# A minibinder against a PRD domain-containing protein

The target was a PRD domain-containing protein from Avibacterium.

Target sequence: MRLQQQLTFLLQRKLIDEEIVQWMLHIRDHLHTQWHADVESPQVFMLFNHFAMALGRIKRGYAAHPLAQEILAEMQSAVVFPQVFQRHIELMQLIPLAIPDSEQTHFMANIYALSLSQPQILD

Starting binder: RRKRRRRRRRRRYYRLVKHLWEESKADYEEILEEVKELARRDGGGDDDDDDDDDDDFDDLDPDEVILFILLFFNAMKKAFLELLDAVDNLD

Here is the predicted structure of the unmutated complex.
């Protein structure tokens, strides 16, 4: 699935704006060039959809409820969580919007899920 | 004993994966609800001000919109199955 088609659809529905489109393209390039992710994989496609939808909500003044506390605790106890957190921080530096803590828990969960299917991103 | 420990660990990962799947489905359901809401407004019989003909979305064939949404859902299913397979291979 092509990221640009998904972003165009979301843009036309006013769920995101052109600024978010540019941020998502930079995130894709970062995953490809710095994390060596297979950015055509279904898991990365899900990650992109969640990030774009979340950024749209945040610009409209809304935030999703945080990841369930027991799931967050399990993720934070993973041996690889420090590397997942570092990757999360890298993406936060690409996004010039303040991201609520509740939405950041979902971003990290999506990065963690990607690391399970593509462990090379944590190298 | 080691098998029992791996089975319990896999169940915890499965809960995480299922939760992520459900959150991703909620995102896609929000998208679908916006598409349905637009269709309802067209049929609502409100004729006051309909001069805004910004037609970029209307240039899309309804079958193309449905196909696009189905491809998204299929990508979600594939990602979930790939994640479950990865979890099965954890030590």

All structures and changes in binding were predicted by computation, and none was confirmed by measurement.

## Helix 3 against the target's Pro42 and Phe9

The first variant, with threonine in place of the binder's Ala75 and glutamine in place of Glu82, was predicted to be a far better binder than the starting design. Ala75 had rested on the target's Phe45, and the larger threonine reached Pro42 as well. Gln82 stayed against Pro42 but shed a negative charge. Fuller packing may have helped, though neither mutation was tested alone. This variant became the incumbent, the design on which subsequent mutations were made.

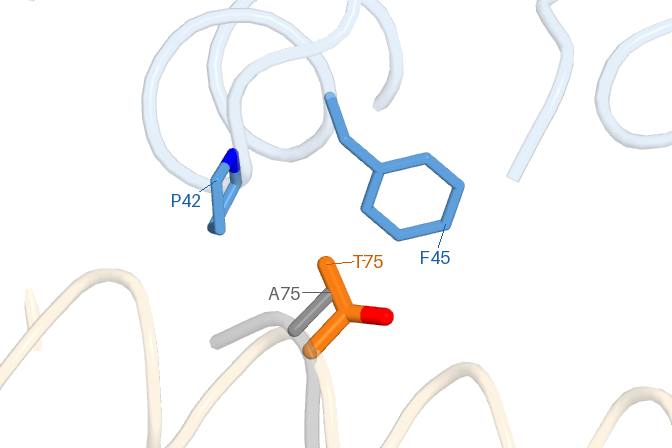
Threonine in place of Ala75 beside the target's Pro42 and Phe45, with the old side chain gray, the new one orange and target residues blue. Only one of the repeated predictions is pictured each time, with dashes for its possible hydrogen bonds; the discussion ignores those that don't recur across predictions.

Alanine in place of Val65 raised the predicted affinity. Valine had packed against the target's Phe9, which alanine only grazed, but the binder's Glu34 and Val35 now met that ring. The smaller side chain may have let helix 1 settle closer. Ala65 was carried forward.

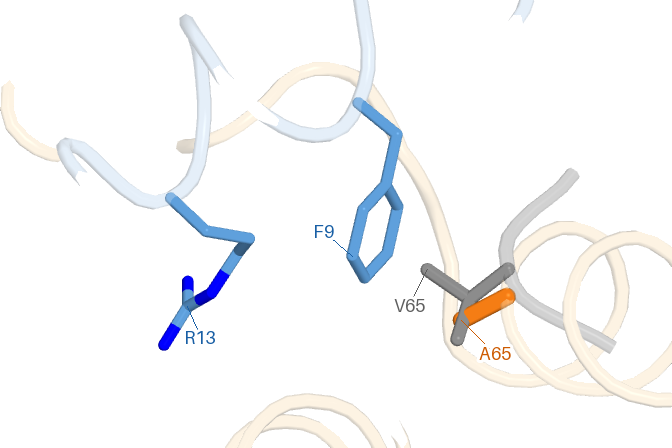
Alanine in place of Val65, with the target's Phe9 and Arg13.

## Helix 1 along the target's Arg13 and Met53

With leucine in place of Glu34, the modelled binder engaged the target worse than the incumbent did. Glutamate had touched the target's Phe9 and formed a salt bridge with Arg13. Leucine lay against Arg13 and Leu15 but could not pair charges, and the binder's Leu38 lost Arg13 too. A purely hydrophobic side chain seemed a poor match here.

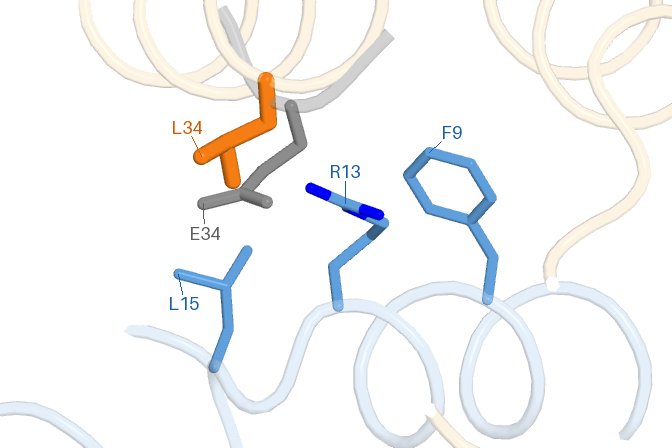
Leucine in place of Glu34, with the target's Phe9, Arg13 and Leu15.

According to the prediction, glutamine in place of Glu37 and tryptophan in place of Val87 made the binder far worse at holding the target. The old residues had only brushed the target's Arg13 and Leu116, respectively, and neither replacement found a steady partner. Farther away, the binder's Asp27 lost a hydrogen bond to the target's Asn49. These modest changes did not readily explain so large a drop.

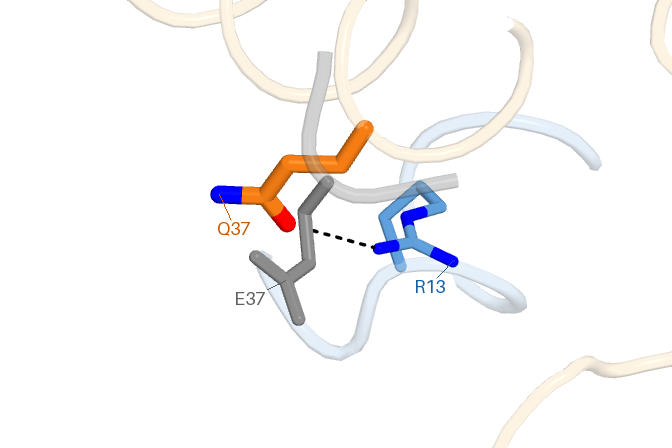
Glutamine in place of Glu37, with the target's Arg13.

The variant with methionine in place of Arg41 was expected to bind about as well as the incumbent. It removed a positive charge near the target's Arg13 but made no lasting contact of its own, so that repulsion had probably cost little. Arg41 stayed.

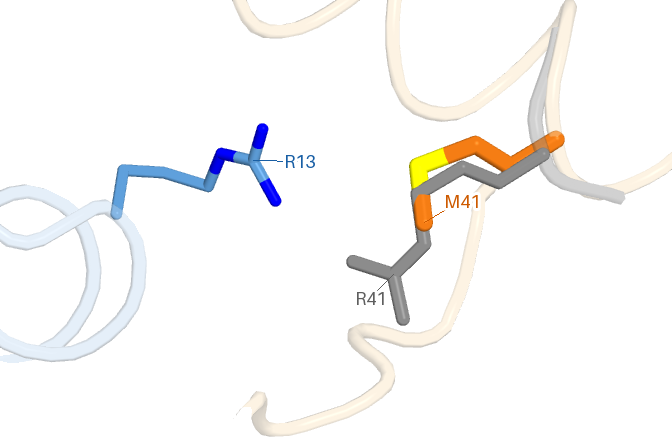
Methionine in place of Arg41, with the target's Arg13.

Phenylalanine in place of Glu30, together with histidine in place of Ala86 on helix 3, sharply lowered the predicted affinity. Phe30 added the target's Leu15 to the existing Met53 contact, while His86 remained against Ser117. However, the binder's Tyr13, Leu20 and Ile31 lost the target's Tyr112, Asn110 and Leu10, respectively. Either bulky ring could have displaced helix 1.

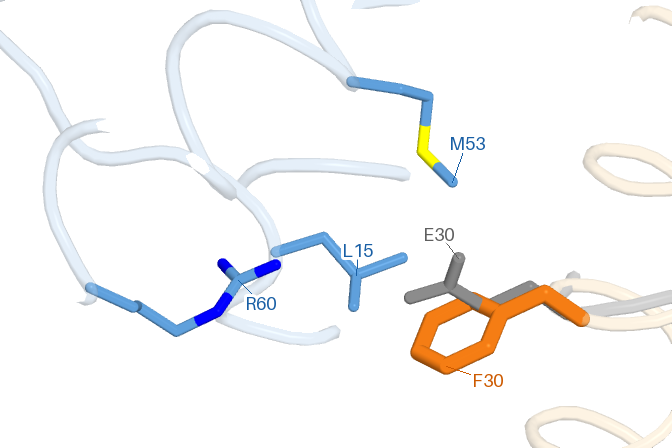
Phenylalanine in place of Glu30, with the target's Leu15, Met53 and Arg60.

## Helices 1 and 3 and the loops between them

With glycine in place of Glu34, phenylalanine in place of Gln82 and isoleucine in place of Leu83, predicted binding was far worse than the incumbent's. The original residues had met the target at Phe9 and Arg13, at Pro42, and at Ala113 and Leu116, respectively. No reliable bound arrangement emerged, so the new contacts could not be read. Glycine tends to weaken helices, but any of the mutations might have been responsible.

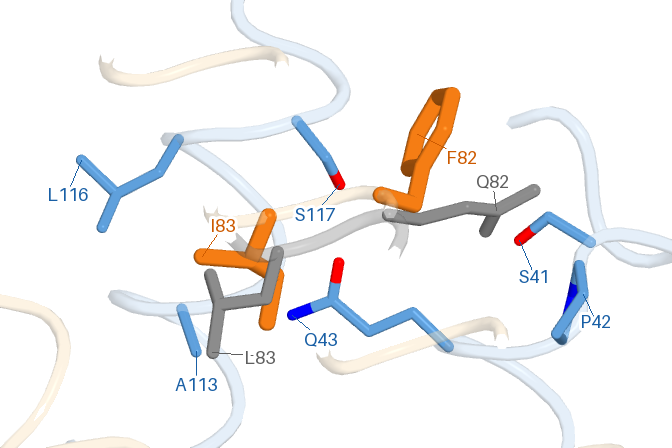
Isoleucine in place of Leu83 and phenylalanine in place of Gln82, with the target's Pro42, Gln43, Ala113 and Leu116.

Glutamine in place of Glu30 and arginine in place of Ala65 made the binder much worse at holding the target in the model. Again, its placement was uncertain. Glu30 had lain on the target's Met53, and Ala65 beside Phe9. A long, charged arginine might have crowded that aromatic ring, although the lost charge at position 30 could also have mattered.

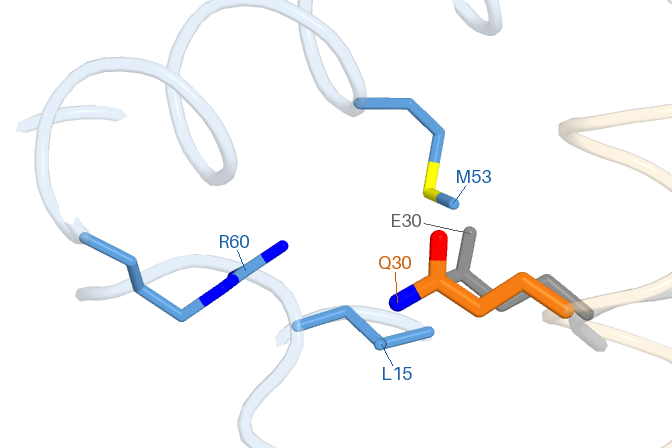
Glutamine in place of Glu30, with the target's Leu15, Met53 and Arg60.

The variant with serine in place of Asp47 and alanine in place of Asp61 was predicted to bind about as well as the incumbent. Neither loop position held a steady target contact before or after, which probably explained why the charges were dispensable. The incumbent was retained.

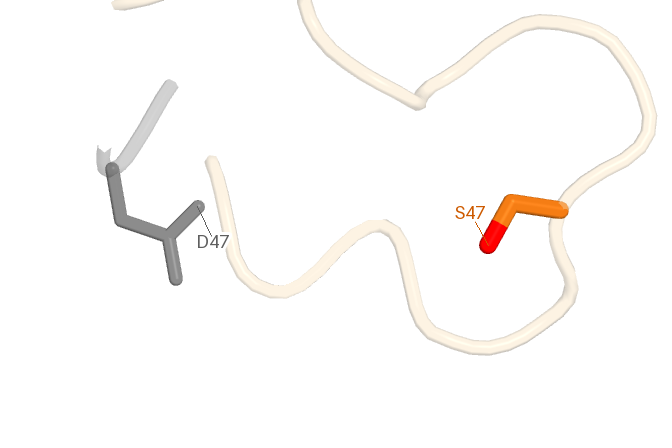
Serine in place of Asp47, with the old binder laid onto the new pose and no target residue close enough to draw.

## Around the target's Met46 and Tyr112

Isoleucine in place of Met76 greatly lowered the computed affinity. Methionine had packed against the target's Met46. Isoleucine touched Phe45 as well, but the binder's Phe72 lost Met46 and its Asp27 lost the hydrogen bond to Asn49. A branched side chain may have fitted poorly where flexible methionine could adapt, disturbing its neighbors despite the added contact.

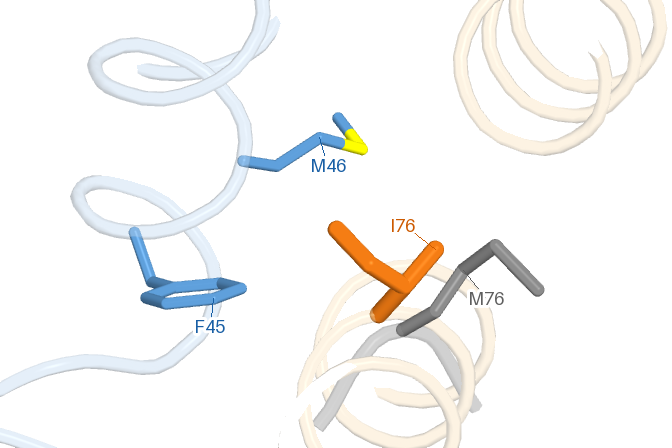
Isoleucine in place of Met76, with the target's Phe45 and Met46.

With phenylalanine in place of Leu16, aspartate in place of Glu34 and leucine in place of Ala65, the target was predicted to be engaged worse than by the incumbent. Phe16 extended beyond the target's Ile71 and Tyr112 to Ala109 and Ala113. Asp34 kept the salt bridge to Arg13 but lost its packing, and Leu65 pressed on Phe9. Meanwhile, the binder's His19 lost a hydrogen bond to the target's His106. Renewed bulk at position 65 was one plausible cause among several.

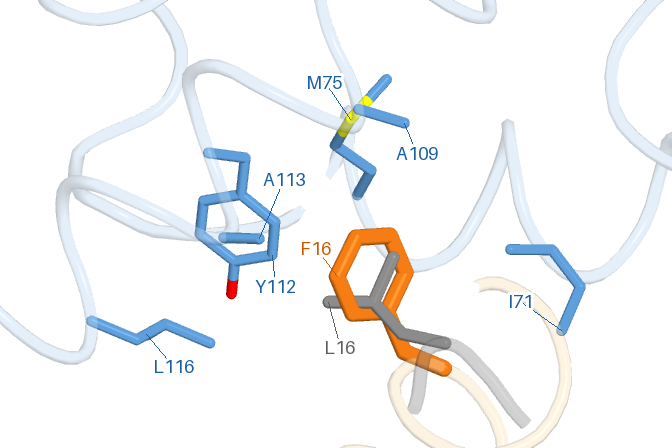
Phenylalanine in place of Leu16, with the target's Ile71, Ala109, Tyr112 and Ala113.

According to the prediction, lysine in place of Glu34, isoleucine in place of Thr75 and arginine in place of Leu83 made the binder better at holding the target. Lys34 gave up the salt bridge and lay along the target's Arg13 and Leu15. Ile75 offered Pro42 and Phe45 a more hydrophobic surface, while Arg83 left Ala113 and Leu116 for the polar Gln43.

Elsewhere, the binder's Asp27 switched its hydrogen bond from the target's Asn49 to His50, and both Asp27 and Glu30 formed salt bridges with the target's Arg57. The bridge at position 34 was thus not essential, though no single mutation could be credited with the gain. This variant became the incumbent.

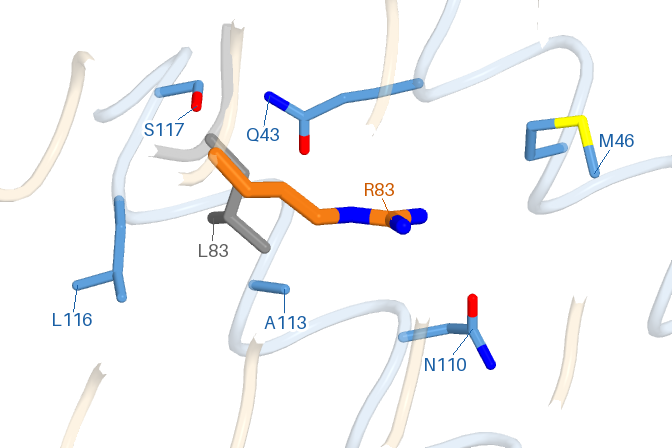
Arginine in place of Leu83, with the target's Gln43, Ala113 and Leu116.

The variant with valine in place of Leu16 was modelled as about as good a binder as the incumbent. Leucine had covered the target's Ala109, Tyr112 and Ala113, whereas valine reached only Tyr112. A new hydrogen bond from the binder's Arg12 to that tyrosine may have compensated. Leu16 was kept.

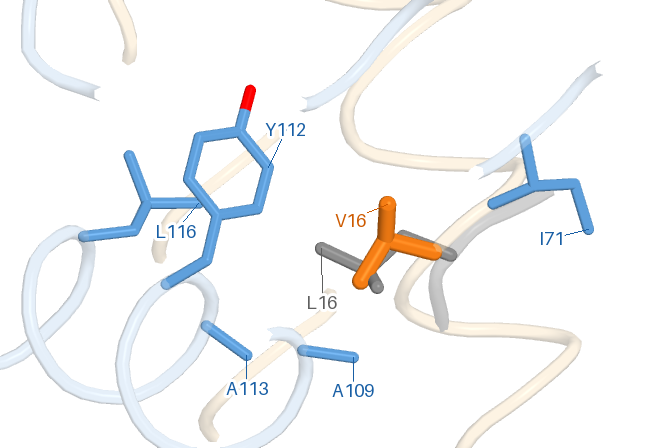
Valine in place of Leu16, with the target's Ala109, Tyr112 and Ala113.

Methionine in place of Tyr13 and leucine in place of Met76 lowered the predicted affinity. Met13 kept the target's Leu116 and added Tyr112. Leu76, like isoleucine before it, touched Phe45 as well as Met46. The binder's Arg15 also lost its salt bridge to the target's Glu70. The earlier result at position 76 made branching there the likelier cause.

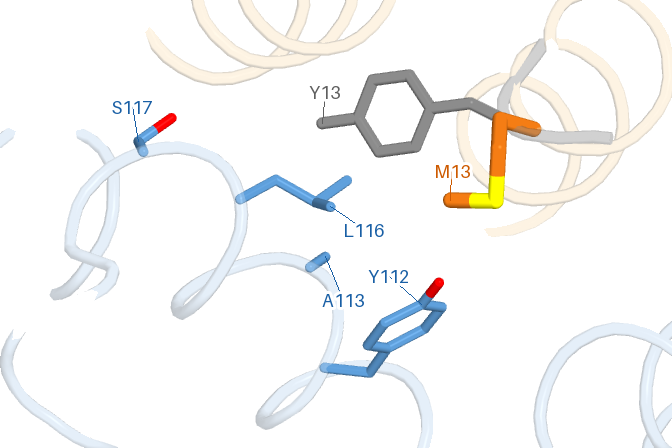
Methionine in place of Tyr13, with the target's Tyr112 and Leu116.

## Beside the target's Pro42, Leu116 and Arg13

With isoleucine in place of Lys78, the modelled target was engaged about as well as by the incumbent. Both side chains lay against the target's Pro42, suggesting that a stretch of hydrocarbon sufficed, with or without a charge. Lys78 remained.

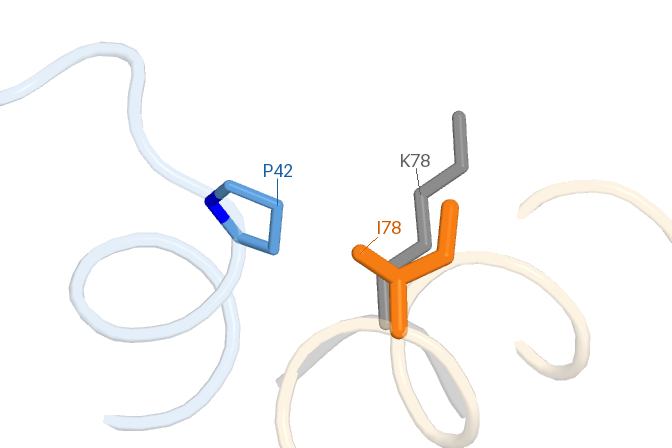
Isoleucine in place of Lys78, with the target's Pro42.

Valine in place of Leu16, now with methionine in place of Leu90, left the binder's predicted hold no better or worse. Valine again touched only the target's Tyr112. Met90 reached the target's Leu116, where leucine had made no stable contact, but this brought no evident benefit. Neither mutation was adopted.

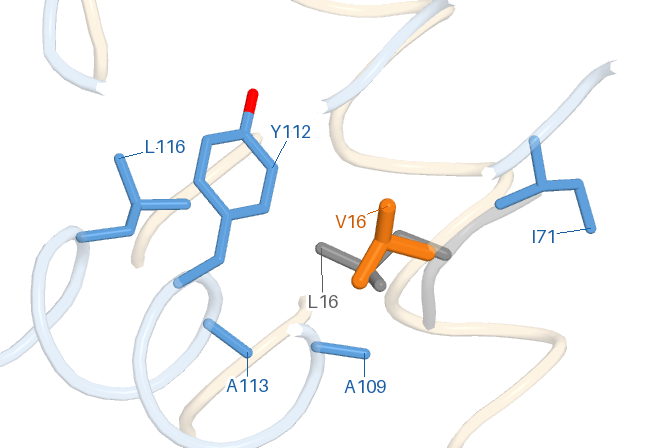
Valine in place of Leu16, with the target's Ile71, Tyr112 and Leu116.

The variant with methionine in place of Tyr13, valine in place of Leu16 and isoleucine in place of Val17 was expected to roughly match the incumbent. Met13 preserved the contact with the target's Leu116, Val16 retreated to Tyr112, and position 17 stayed out of the interface. The incumbent stood, but the tolerance of Met13 here pointed further toward Leu76 as the cause of the earlier loss.

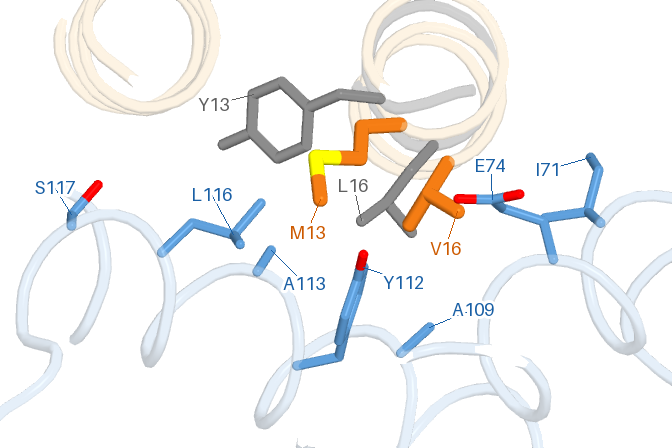
Valine in place of Leu16 and methionine in place of Tyr13, with the target's Tyr112, Ala113 and Leu116.

Threonine in place of Leu38 kept the computed affinity essentially unchanged. Leucine had packed on the target's Arg13, which the shorter threonine scarcely reached, so that contact seemed to contribute little. The mutation was set aside.

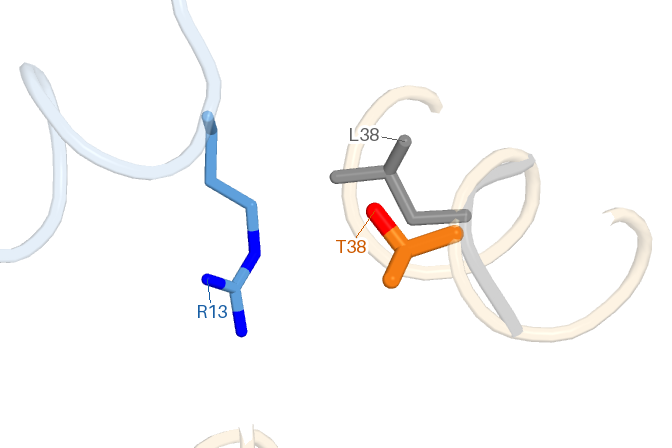
Threonine in place of Leu38, with the target's Arg13.

With leucine in place of Phe57, on helix 2, predicted binding was about the same as the incumbent's. Phenylalanine had spanned the target's Arg13 and Lys14, while leucine met only Lys14. The aromatic ring appeared optional, and the incumbent was unchanged.

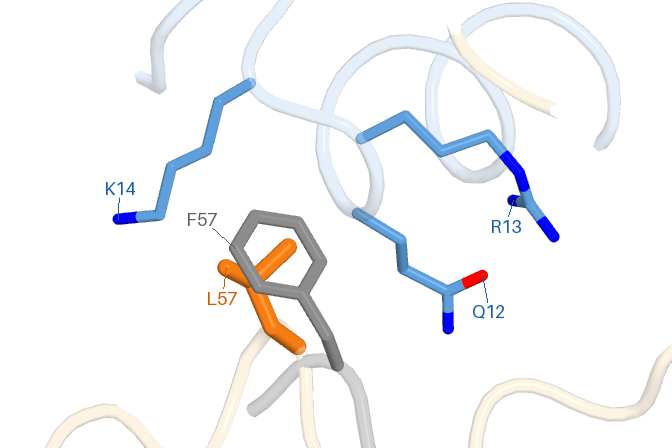
Leucine in place of Phe57, with the target's Gln12, Arg13 and Lys14.

## The whole interface

The best design carried Lys34, Ala65, Ile75, Gln82 and Arg83. It was predicted to bind far better than the starting design, with a confidently modelled interface.

Final binder: RRKRRRRRRRRRYYRLVKHLWEESKADYEEILEKVKELARRDGGGDDDDDDDDDDDFDDLDPDEAILFILLFFNIMKKAFLQRLDAVDNLD

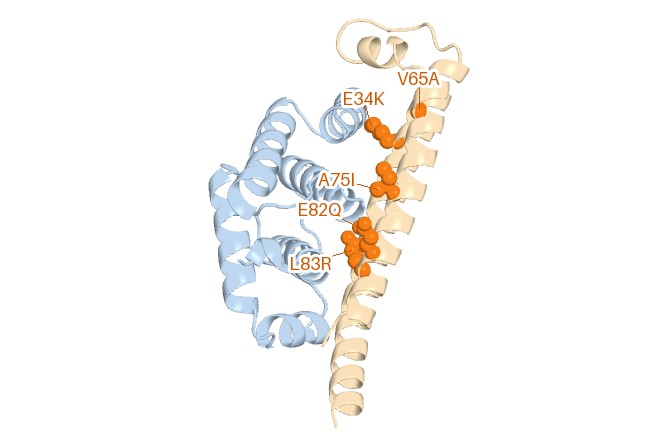
The final complex, with the target pale blue, the binder pale orange and side chains that differ from the start shown as orange spheres.

The predictions favored close hydrophobic packing from helix 3 onto the target's Pro42, Phe45 and Met46, supplied by the binder's Phe72, Ile75, Met76 and Ala79. They preferred flexible methionine at position 76 and a small residue at 65, beside the target's Phe9. Polar Gln82 and Arg83 accompanied improvements and sat by the target's Gln43, although their separate contributions remained unknown.

Along helix 1, the favored design paired its acidic Asp27 and Glu30 with the target's Arg57, and its Arg15 with the target's Glu70 and Glu74. Its Glu23 hydrogen-bonded to the target's His50 and Asn110, and its Ile31 packed on Leu10 and Met53. Leucine or valine served at position 16, and long, charged side chains appeared to suit position 34. Positions 38, 41, 57 and 78 tolerated the replacements tried.

The predictions argued against isoleucine, and probably leucine, at position 76, and against leucine at 34. Less certainly, because the mutations came in groups, they disfavored bulk at 65, replacing Glu30, and large rings at 82, 86 or 87. Added contact at one position often failed to improve predicted binding, particularly when contacts elsewhere were lost.